Filling a Greasy Pocket Beside a Charged Rim: Minibinder Variants Against a Bacteroidota Methyltransferase

The site on this target poses two chemical problems side by side. One part is a pocket lined with aliphatic and aromatic side chains, which rewards a well-shaped nonpolar group and penalizes a stray polar one. Around it runs a rim of acidic, basic and polar residues with exposed loop backbone, which calls for matched charges and hydrogen bonds. A binder has to satisfy both at once, largely from one helix. The target is a SAM-dependent methyltransferase from a Bacteroidota bacterium, a member of the enzyme family that transfers methyl groups from S-adenosylmethionine. Every structure and every outcome described here is computed; no experiment has yet checked any of them.

Target sequence: MNYWETIYKEGAVWKFEPADSAISTAFSFRDKGISKVLIPGIGYGRNAKPFVDNNIVVEGVEISESAVALAKENNINCKIYTGSVLDIPFNNMVYDGVFCYSVLHLFKKKERNQILSSCYQQLKPGGSMVFVVVSTKAELFAQGKKLSNNRYKLNNGLNVFFYDSPSIEKEFEIFRLIKYYEISEPIKHIKNEPDLKCFVVECQKP

Starting minibinder sequence: MSDESLEEVVAKFYELLIAVGVDPDNPNFLSPEGLKDYDVEVRFLFERFRVRFEKHGVSAEDVYKKFRKKMKQ

In silico complex, binder last:
């Protein structure tokens, strides 16, 4: 058995536990009677588990074929459509909720609005959408090369837009922003690793 | 985080490398290309470590090279 097979047998990549914000949102959605959720940018599916465990049907959109393949190999119990969050290949208005974790902050302003619009259109009337985004209070804020206000190119190649209260209010107001609040998202896999500073942003379609 | 010894940072970095299942035969894993398909949280974590290593005067690439050598023994 080679080194790679040993690492995967121990479940390294796909055993990242769901984010605390995903767990909290799954409980909140269950309590609201939400039964079908879209997760744009689902990756290899770690954040789907708390929703599935609460008897919520999950469907995902993910552009990376390798991430989708990993999700399937690890028996993530949800349907994943290969595609871009910028151009979701369906719009049937069939979801009670949207949960979008760590996606928006990777895009330019125009694209962020496009993703928000697309997610909003997927919701049934009365549906809720929740976004988790990185804060300007995060340790990595202002690291690397400044691209524009609150937007930086990190040394690892990511272009990241860091949110603050004004940018949340401005970007989400047209999607019936209900509330937003700061969280410290725990890093569970590394002992004593500092939390990631994020916002949780909730919108509701009338 | 600013009070951590280099030894503590290296130990945590090794934990992350194992947790993500890095292929030690890939010398370019820490590059943007090597990390492109990983979860954004994972990519943030590697960037955090790069910043911490720089504070200790060490490159993350050199630490990764030592990890790779250890894994091949």
């Amino acid at each position: 058995m080679n080194y790679w097979e040993t690492i995967y047998k121990e479940g390294a990549v796909w055993k990242f536990e769901p984010a605390d914000s995903a767990i909290s949102t799954a409980f909140s959605f269950r309590d609201k009677g939400i039964s079908k959720v879209l997760i744009p940018g689902i990756g290899y599916g770690r954040n789907a588990k708390p929703f599935v465990d609460n008897n919520i049907v999950v469907e995902g959109v993910e552009i990376s074929e390798s991430a989708v393949a990993l999700a399937k190999e690890n028996n993530i119990n949800c349907k994943i459509y290969t595609g871009s969050v910028l151009d979701i290949p369906f719009n049937n208005m069939v979801y009670d909720g949207v949960f979008c974790y760590s996606v928006l902050h990777l895009f330019k302003k125009k694209e962020r609005n496009q993703i928000l619009s697309s997610c909003y259109q997927q919701l049934k009337p009365g549906g809720s959408m929740v976004f988790v985004v990185v804060s300007t209070k995060a340790e990595l804020f202002a690291q690397g090369k400044k691209l524009s206000n609150n937007r930086y190119k990190l040394n690892n190649g990511l272009n990241v837009f860091f949110y603050d209260s004004p940018s949340i209010e401005k970007e989400f107001e047209i999607f019936r922003l209900i509330k937003y609040y700061e969280i410290s998202e725990p890093i569970k896999h590394i002992k004593n690793e500092p939390d990631l500073k994020c916002f949780v942003v909730e919108c509701q379609k009338p | 985080m600013s009070d951590e010894s280099l030894e503590e940072v290296v130990a945590k970095f090794y934990e992350l490398l194992i947790a993500v299942g890095v292929d030690p035969d890939n010398p370019n894993f820490l590059s943007p290309e090597g990390l492109k398909d990983y979860d954004v949280e994972v990519r943030f974590l590697f960037e955090r470590f790069r910043v911490r290593f720089e504070k200790h005067g060490v490159s993350a690439e050199d630490v990764y090279k030592k990890f790779r050598k250890k894994m091949k023994q």

In the starting model, binder helix 3 carries most of the interface. Its F44 enters the pocket formed by target V134, L140, L158, V160 and L196. Nearby, binder R48 and R52 pair with target E193, while D39 and E41 pair with target R46. Helix 1 adds K12, which also reaches E193, and L16, which rests against target I190. Each variant below is compared with the running best at that point.

1. The first variant carries one substitution, A19E, on helix 1. It is predicted to be harmless, performing about the same as the starting design, which remains the running best. A19 begins with a backbone-to-backbone hydrogen bond to target V13. In the variant that bond is absent, and E19 makes only light contact with W14, K15 and H189. The longer side chain probably finds no firm partner on this open edge, so little changes overall.

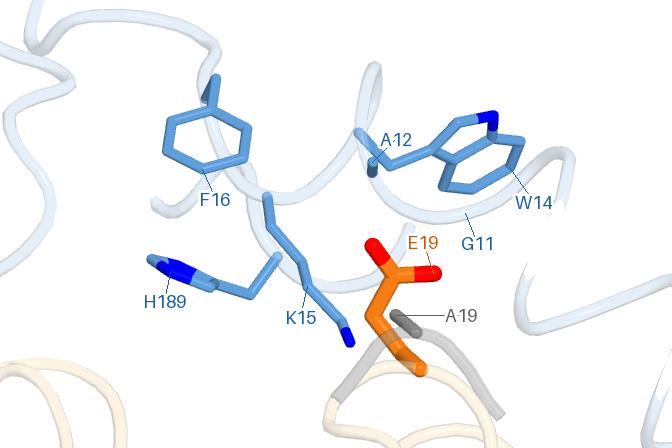
Close-up of A19E, with the old side chain in gray, the new one in orange and target residues G11, A12, W14, K15, F16 and H189 in blue. Each close-up shows one of several predicted models, with close polar atoms joined by dashes; the description keeps to bonds found in a majority of the models.

2. The next variant combines D3N/V22A/V40A/F44L. Its predicted binding is about level with the running best, which is kept. Positions 3 and 22 lie in loops and touch nothing steadily before or after. On helix 3, A40 still meets target S102 and L106 as V40 did. L44 keeps L140 and L196 but gives up V134, L158 and V160. Leucine is still nonpolar, which may be why the pocket tolerates it here despite the thinner contact.

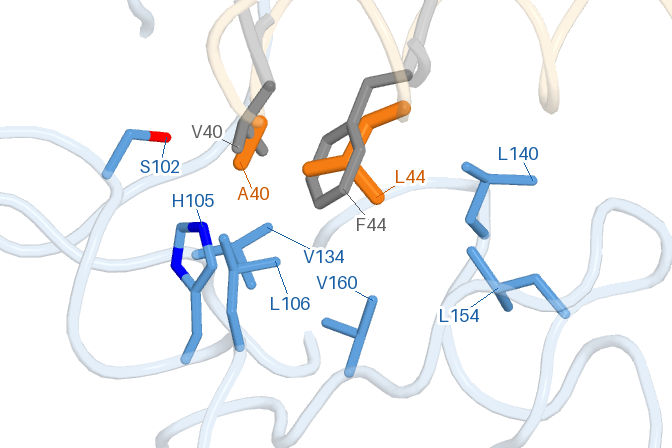
Close-up of F44L and V40A, with target residues S102, H105, L106, V134, L140, L154 and V160.

3. A single substitution, F44Y, is made at the center of helix 3. The variant is expected to be a far weaker binder, and it is not carried forward. F44 sits among V134, L140, L158, V160 and L196, all nonpolar. With Y44 the model no longer settles on a trustworthy placement, so no new contacts can be read. A likely reason is that tyrosine brings a polar hydroxyl into a pocket that offers mostly greasy surface.

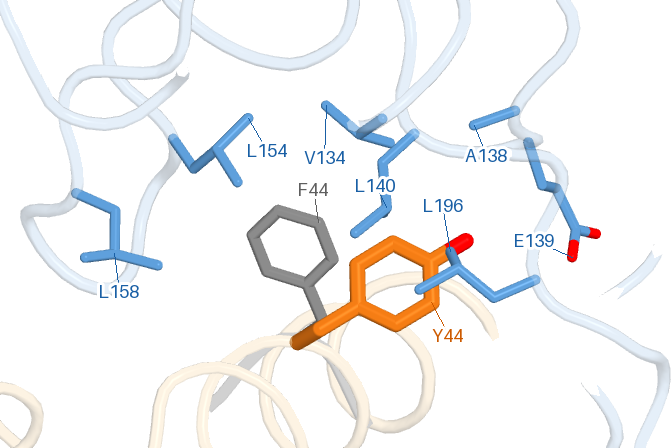
Close-up of F44Y, laid onto the earlier design's pose, with target residues V134, A138, E139, L140, L154, L158 and L196.

4. Further along helix 3, the variant F49M is a better predicted binder than the starting design and becomes the running best. F49 lies against target I190; M49 touches I190 and E193 only lightly. The gains appear next door: binder E15 now meets I190 and its side chain hydrogen-bonds to the backbone of K191, while V42 reaches H189. The slimmer methionine may leave neighboring side chains more freedom to engage this loop.

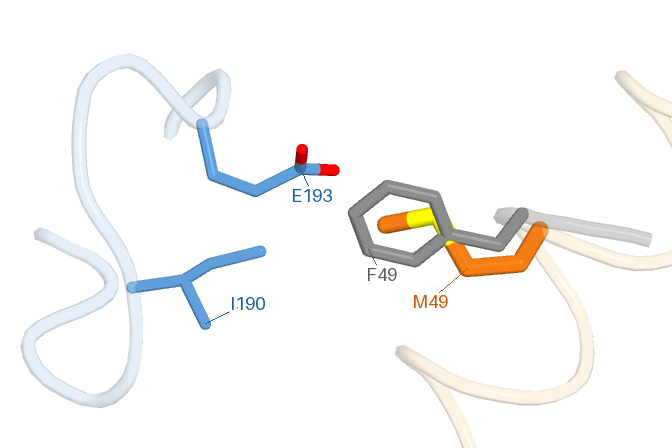
Close-up of F49M, with target residues I190 and E193.

5. The substitution M71R lies on helix 4, near the binder's C-terminus. Alone on the running best, it is predicted to be harmful, and the running best stands. M71 contacts the aromatic ring of target Y3, whereas R71 has no steady contact with the target. The loss of a nonpolar contact is a plausible cause.

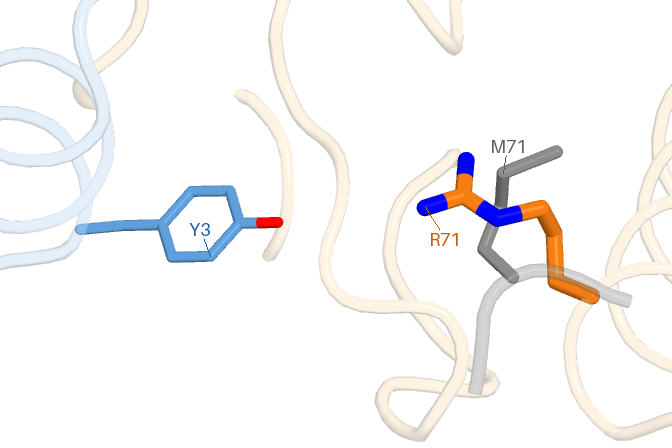
Close-up of M71R, with target residue Y3.

6. Four substitutions arrive together in R43Q/V51Q/K55R/M71R. This variant is expected to be a stronger binder and replaces the running best. On helix 3, Q43 keeps the contact with target L158 and adds a hydrogen bond to H105, while Q51 exchanges V51's nonpolar contact with Q143 for a hydrogen bond to it. Position 55 touches nothing in either design, and R71 now brushes W4 instead of meeting Y3. The new polar pairings may help, but no variant separates them; M71R is harmful alone, so the benefit depends on its companions.

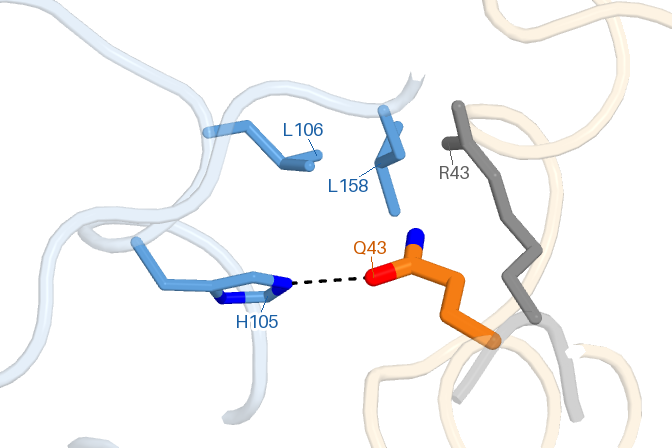
Close-up of R43Q, with target residues H105, L106 and L158.

7. The variant L17E/D37V/F44M/R48L changes two helix 3 contact residues and two positions without steady contacts. It is a much poorer predicted binder, so the running best is unchanged. Before the change, F44 fills the pocket against V134, L140, F162 and L196, and R48 forms salt bridges with target E139 and E193 and hydrogen-bonds to the backbone of P194. The variant's pose is too uncertain to show what replaces them. Losing R48's positive charge opposite two acids may contribute, though the four substitutions cannot be told apart.

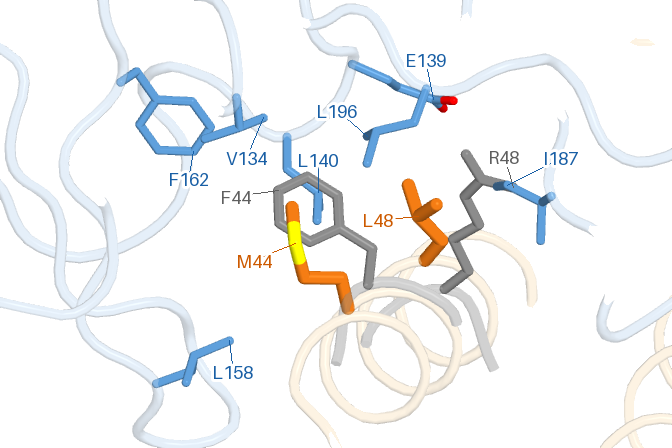
Close-up of F44M and R48L, with target residues V134, E139, L140, L158, F162, I187 and L196.

8. In A19V/P24Y/K36V/R71H, the substitutions are scattered over helix 1, a loop, helix 2 and helix 4. Together they are predicted to be harmless, and the running best is retained. V19 sits more firmly against target G11 and H189 than A19 did. Y24 keeps only a light touch on Y8, V36 loses L106 and nearly all of L158, and H71 has no steady contact. Elsewhere, P32 gains N156 and L158, and E47 gains L154. These modest gains and losses plausibly offset each other.

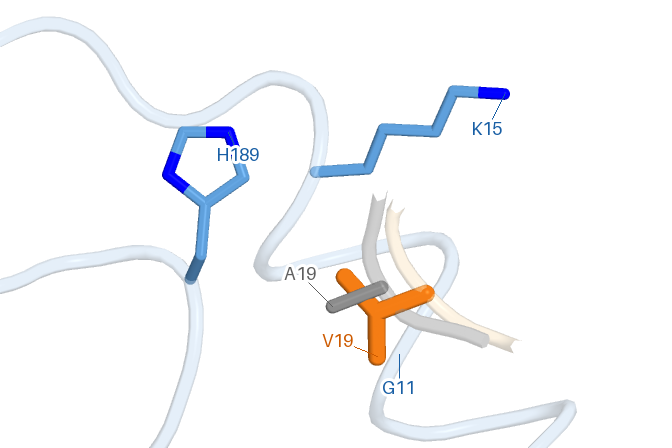
Close-up of A19V, with target residues G11, K15 and H189.

9. The variant L35N/D39E/R71W is predicted to be strongly harmful; it is set aside. L35, on helix 2, contacts target N156, and N35 loses that contact. E39 keeps D39's salt bridge with R46 and even adds a hydrogen bond to H189, while W71 lies against Y3. Yet the whole binder shifts, and K36 leaves L106 and L158. Replacing a nonpolar leucine with polar asparagine may weaken the packing here, but the contacts do not identify which substitution is responsible.

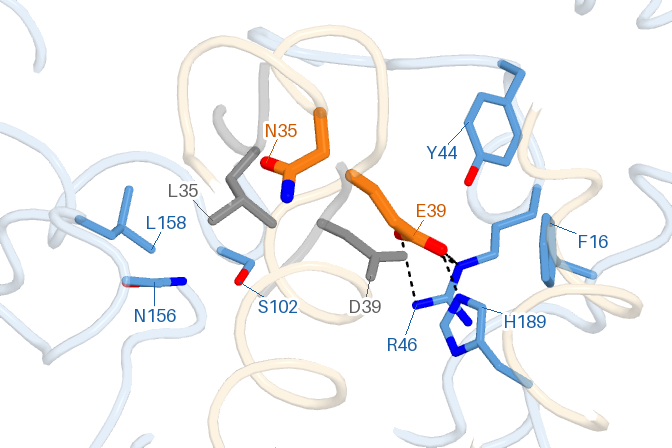
Close-up of D39E and L35N, with target residues F16, Y44, R46, S102, N156, L158 and H189.

10. With V20W/P32N/V40Q, helix 1, helix 2 and helix 3 each change once. The result is expected to be a far weaker binder, and the running best holds. W20 gains contact with target W14 and H189, and N32 adds a backbone-to-backbone hydrogen bond with N156. Q40, however, loses V40's contacts with H105, V134 and L196 and its backbone hydrogen bond to S102, keeping S102 and gaining L106. The pose shifts, and Q43 loses its hydrogen bond to H105. A polar side chain beside V134 and L196 is one possible cause, though not an isolated one.

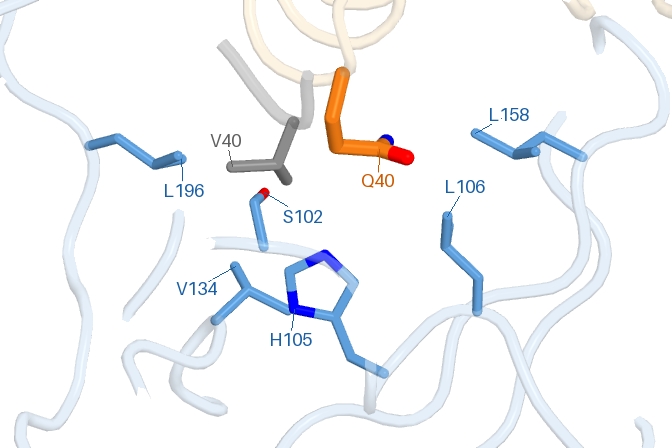
Close-up of V40Q, with target residues S102, H105, L106, V134, L158 and L196.

11. On helix 2, K36Y is tested alone. Its predicted effect is neutral, leaving the running best in place. Y36 meets the same two target residues as K36, L106 and L158. The backbones of binder G21, V22 and D23 gain hydrogen bonds to Y3, while E41 loses its hydrogen bond and contact with Y101. Both side chains are long enough to cover this nonpolar patch, which may explain the tolerance.

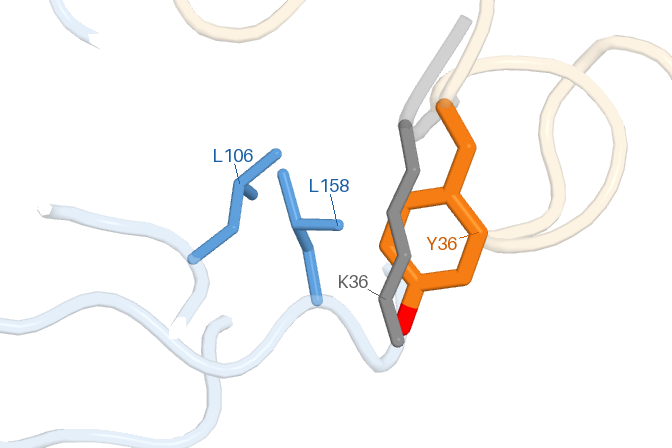
Close-up of K36Y, with target residues L106 and L158.

12. The variant E15Q/E47A/A60F is predicted to be helpful, and it becomes the running best. Q15 touches target I190 more lightly than E15 did. E47 contacts L140 and N156 and its side chain hydrogen-bonds to the backbone of N156; A47 gives these up, though its own backbone bonds to N155. Position 60 has no steady contact either way. Elsewhere, V20 meets W14, and D39 meets Y44 and H189. The direct contacts do not explain the gain, and the three substitutions are not separated.

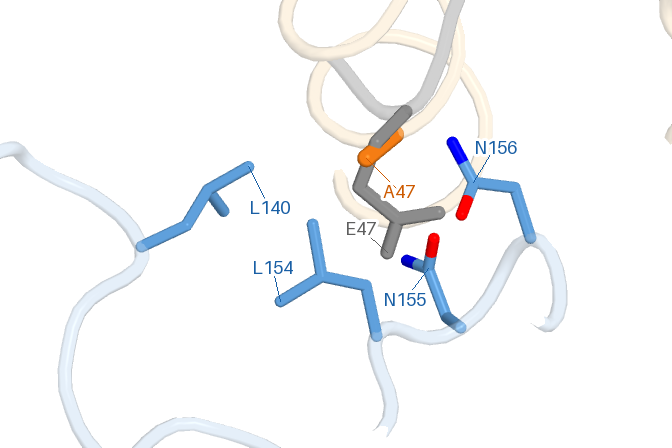
Close-up of E47A, with target residues L140, L154, N155 and N156.

13. The combination V20A/R48L/R50S yields a poorer predicted binder, and the running best stays. A20 loses V20's backbone hydrogen bond to W14 and most of its contact there. L48 touches E139 and L140 but forfeits the salt bridges with E139 and E193 and the side-chain hydrogen bonds to the backbone of P194 and D195. S50 retains only a faint contact with N155. Removing positive charge beside acidic residues likely contributes, though the shares cannot be assigned.

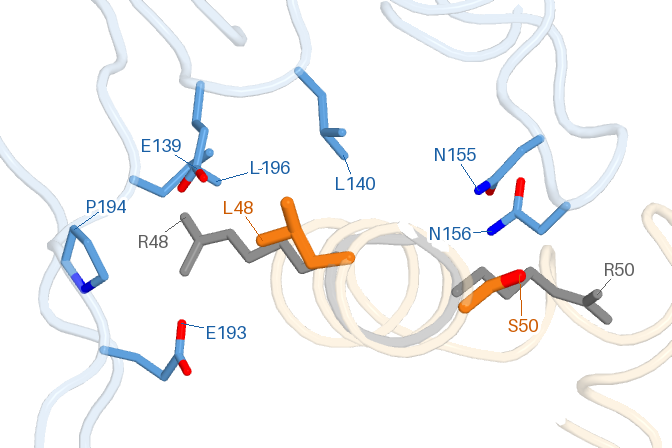
Close-up of R48L and R50S, with target residues E139, L140, N155, N156, E193, P194 and L196.

14. In S2N/M49F/R50S, phenylalanine returns at position 49. The variant is predicted to be harmful and is not adopted. N2, like S2, touches nothing steadily. F49 regains firm contact with I190, while S50 only grazes N155 and N156, where R50 lay firmly. E41 gains hydrogen bonds to the backbone of K188 and H189, but V20 leaves W14 and D39 loses its hydrogen bond to Y44. The short serine probably covers less of the asparagine pair, yet position 49 may matter equally.

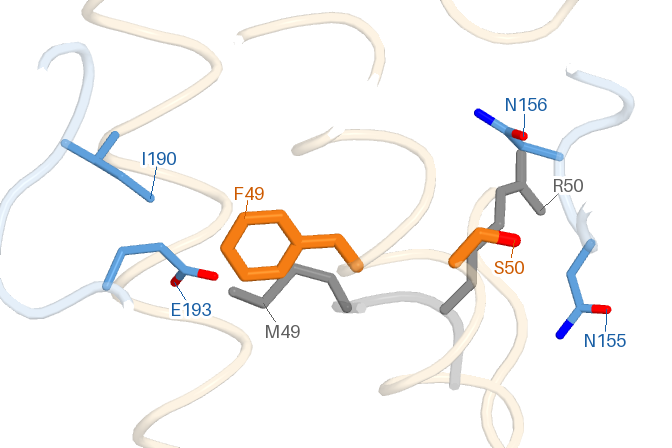
Close-up of R50S and M49F, with target residues N155, N156, I190 and E193.

15. The variant V20L/V40Q/L45T/F46H is expected to be a weaker binder than the running best, which is kept. L20 moves from W14 to F16. Q40 gains a hydrogen bond to Y101 but loses H105, and T45 only skims I187, I190 and E193, where L45 sat firmly. H46 adds a hydrogen bond to N156. D39 loses its hydrogen bonds to Y44 and H189. The smaller, more polar threonine may cover the isoleucines less well, although the substitutions remain entangled.

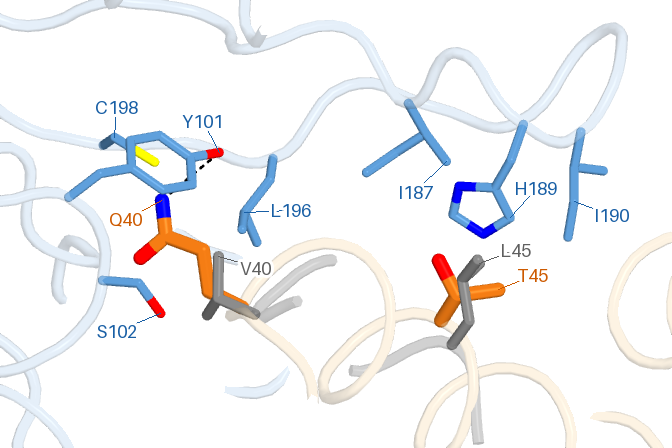
Close-up of V40Q and L45T, with target residues Y101, S102, I187, H189, I190, L196 and C198.

The overall best is the variant from paragraph 12, which joins E15Q, R43Q, E47A, F49M, V51Q, K55R, A60F and M71R. It is predicted to be a far better binder than the starting design.

Final minibinder sequence: MSDESLEEVVAKFYQLLIAVGVDPDNPNFLSPEGLKDYDVEVQFLFARMRQRFERHGVSFEDVYKKFRKKRKQ

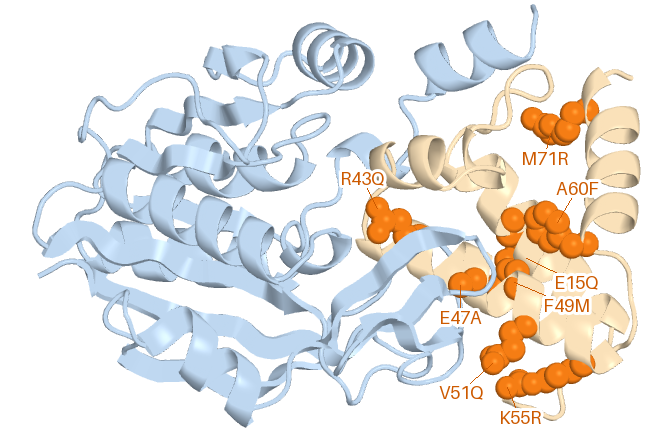
The whole final complex, with the target in pale blue, the binder in pale orange and the side chains that differ from the start as orange spheres.

For this target, the predictions favor a binder whose helix 3 fills the pocket and whose flanks answer the rim. Position 44 wants a nonpolar side chain, with phenylalanine the best supported: tyrosine alone is strongly harmful, leucine is tolerated in one combination, and methionine appears in a combination that fails badly. Position 40 seems to prefer a small nonpolar residue, since alanine is tolerated while glutamine occurs only in poorer variants, always with companions.

On the rim, arginine at 48 suits target E139 and E193; both variants that replace it with leucine are poorer, though neither isolates it. K12 and R52 also face E193 and are untested. D39 and E41 suit R46, and glutamines at 43 and 51 offer hydrogen bonds to H105 and Q143 within a helpful combination. Arginine at 50 is worth keeping beside N155 and N156, with the same caution about combined substitutions. Methionine at 49 is favored by a direct test, even though it makes less contact than phenylalanine.

Positions 19 and 36 are permissive, while position 71 depends on context. What to avoid, by these predictions, is a polar group in the pocket, the loss of positive charge near the acidic rim, and the assumption that more contact at one residue means a better binder.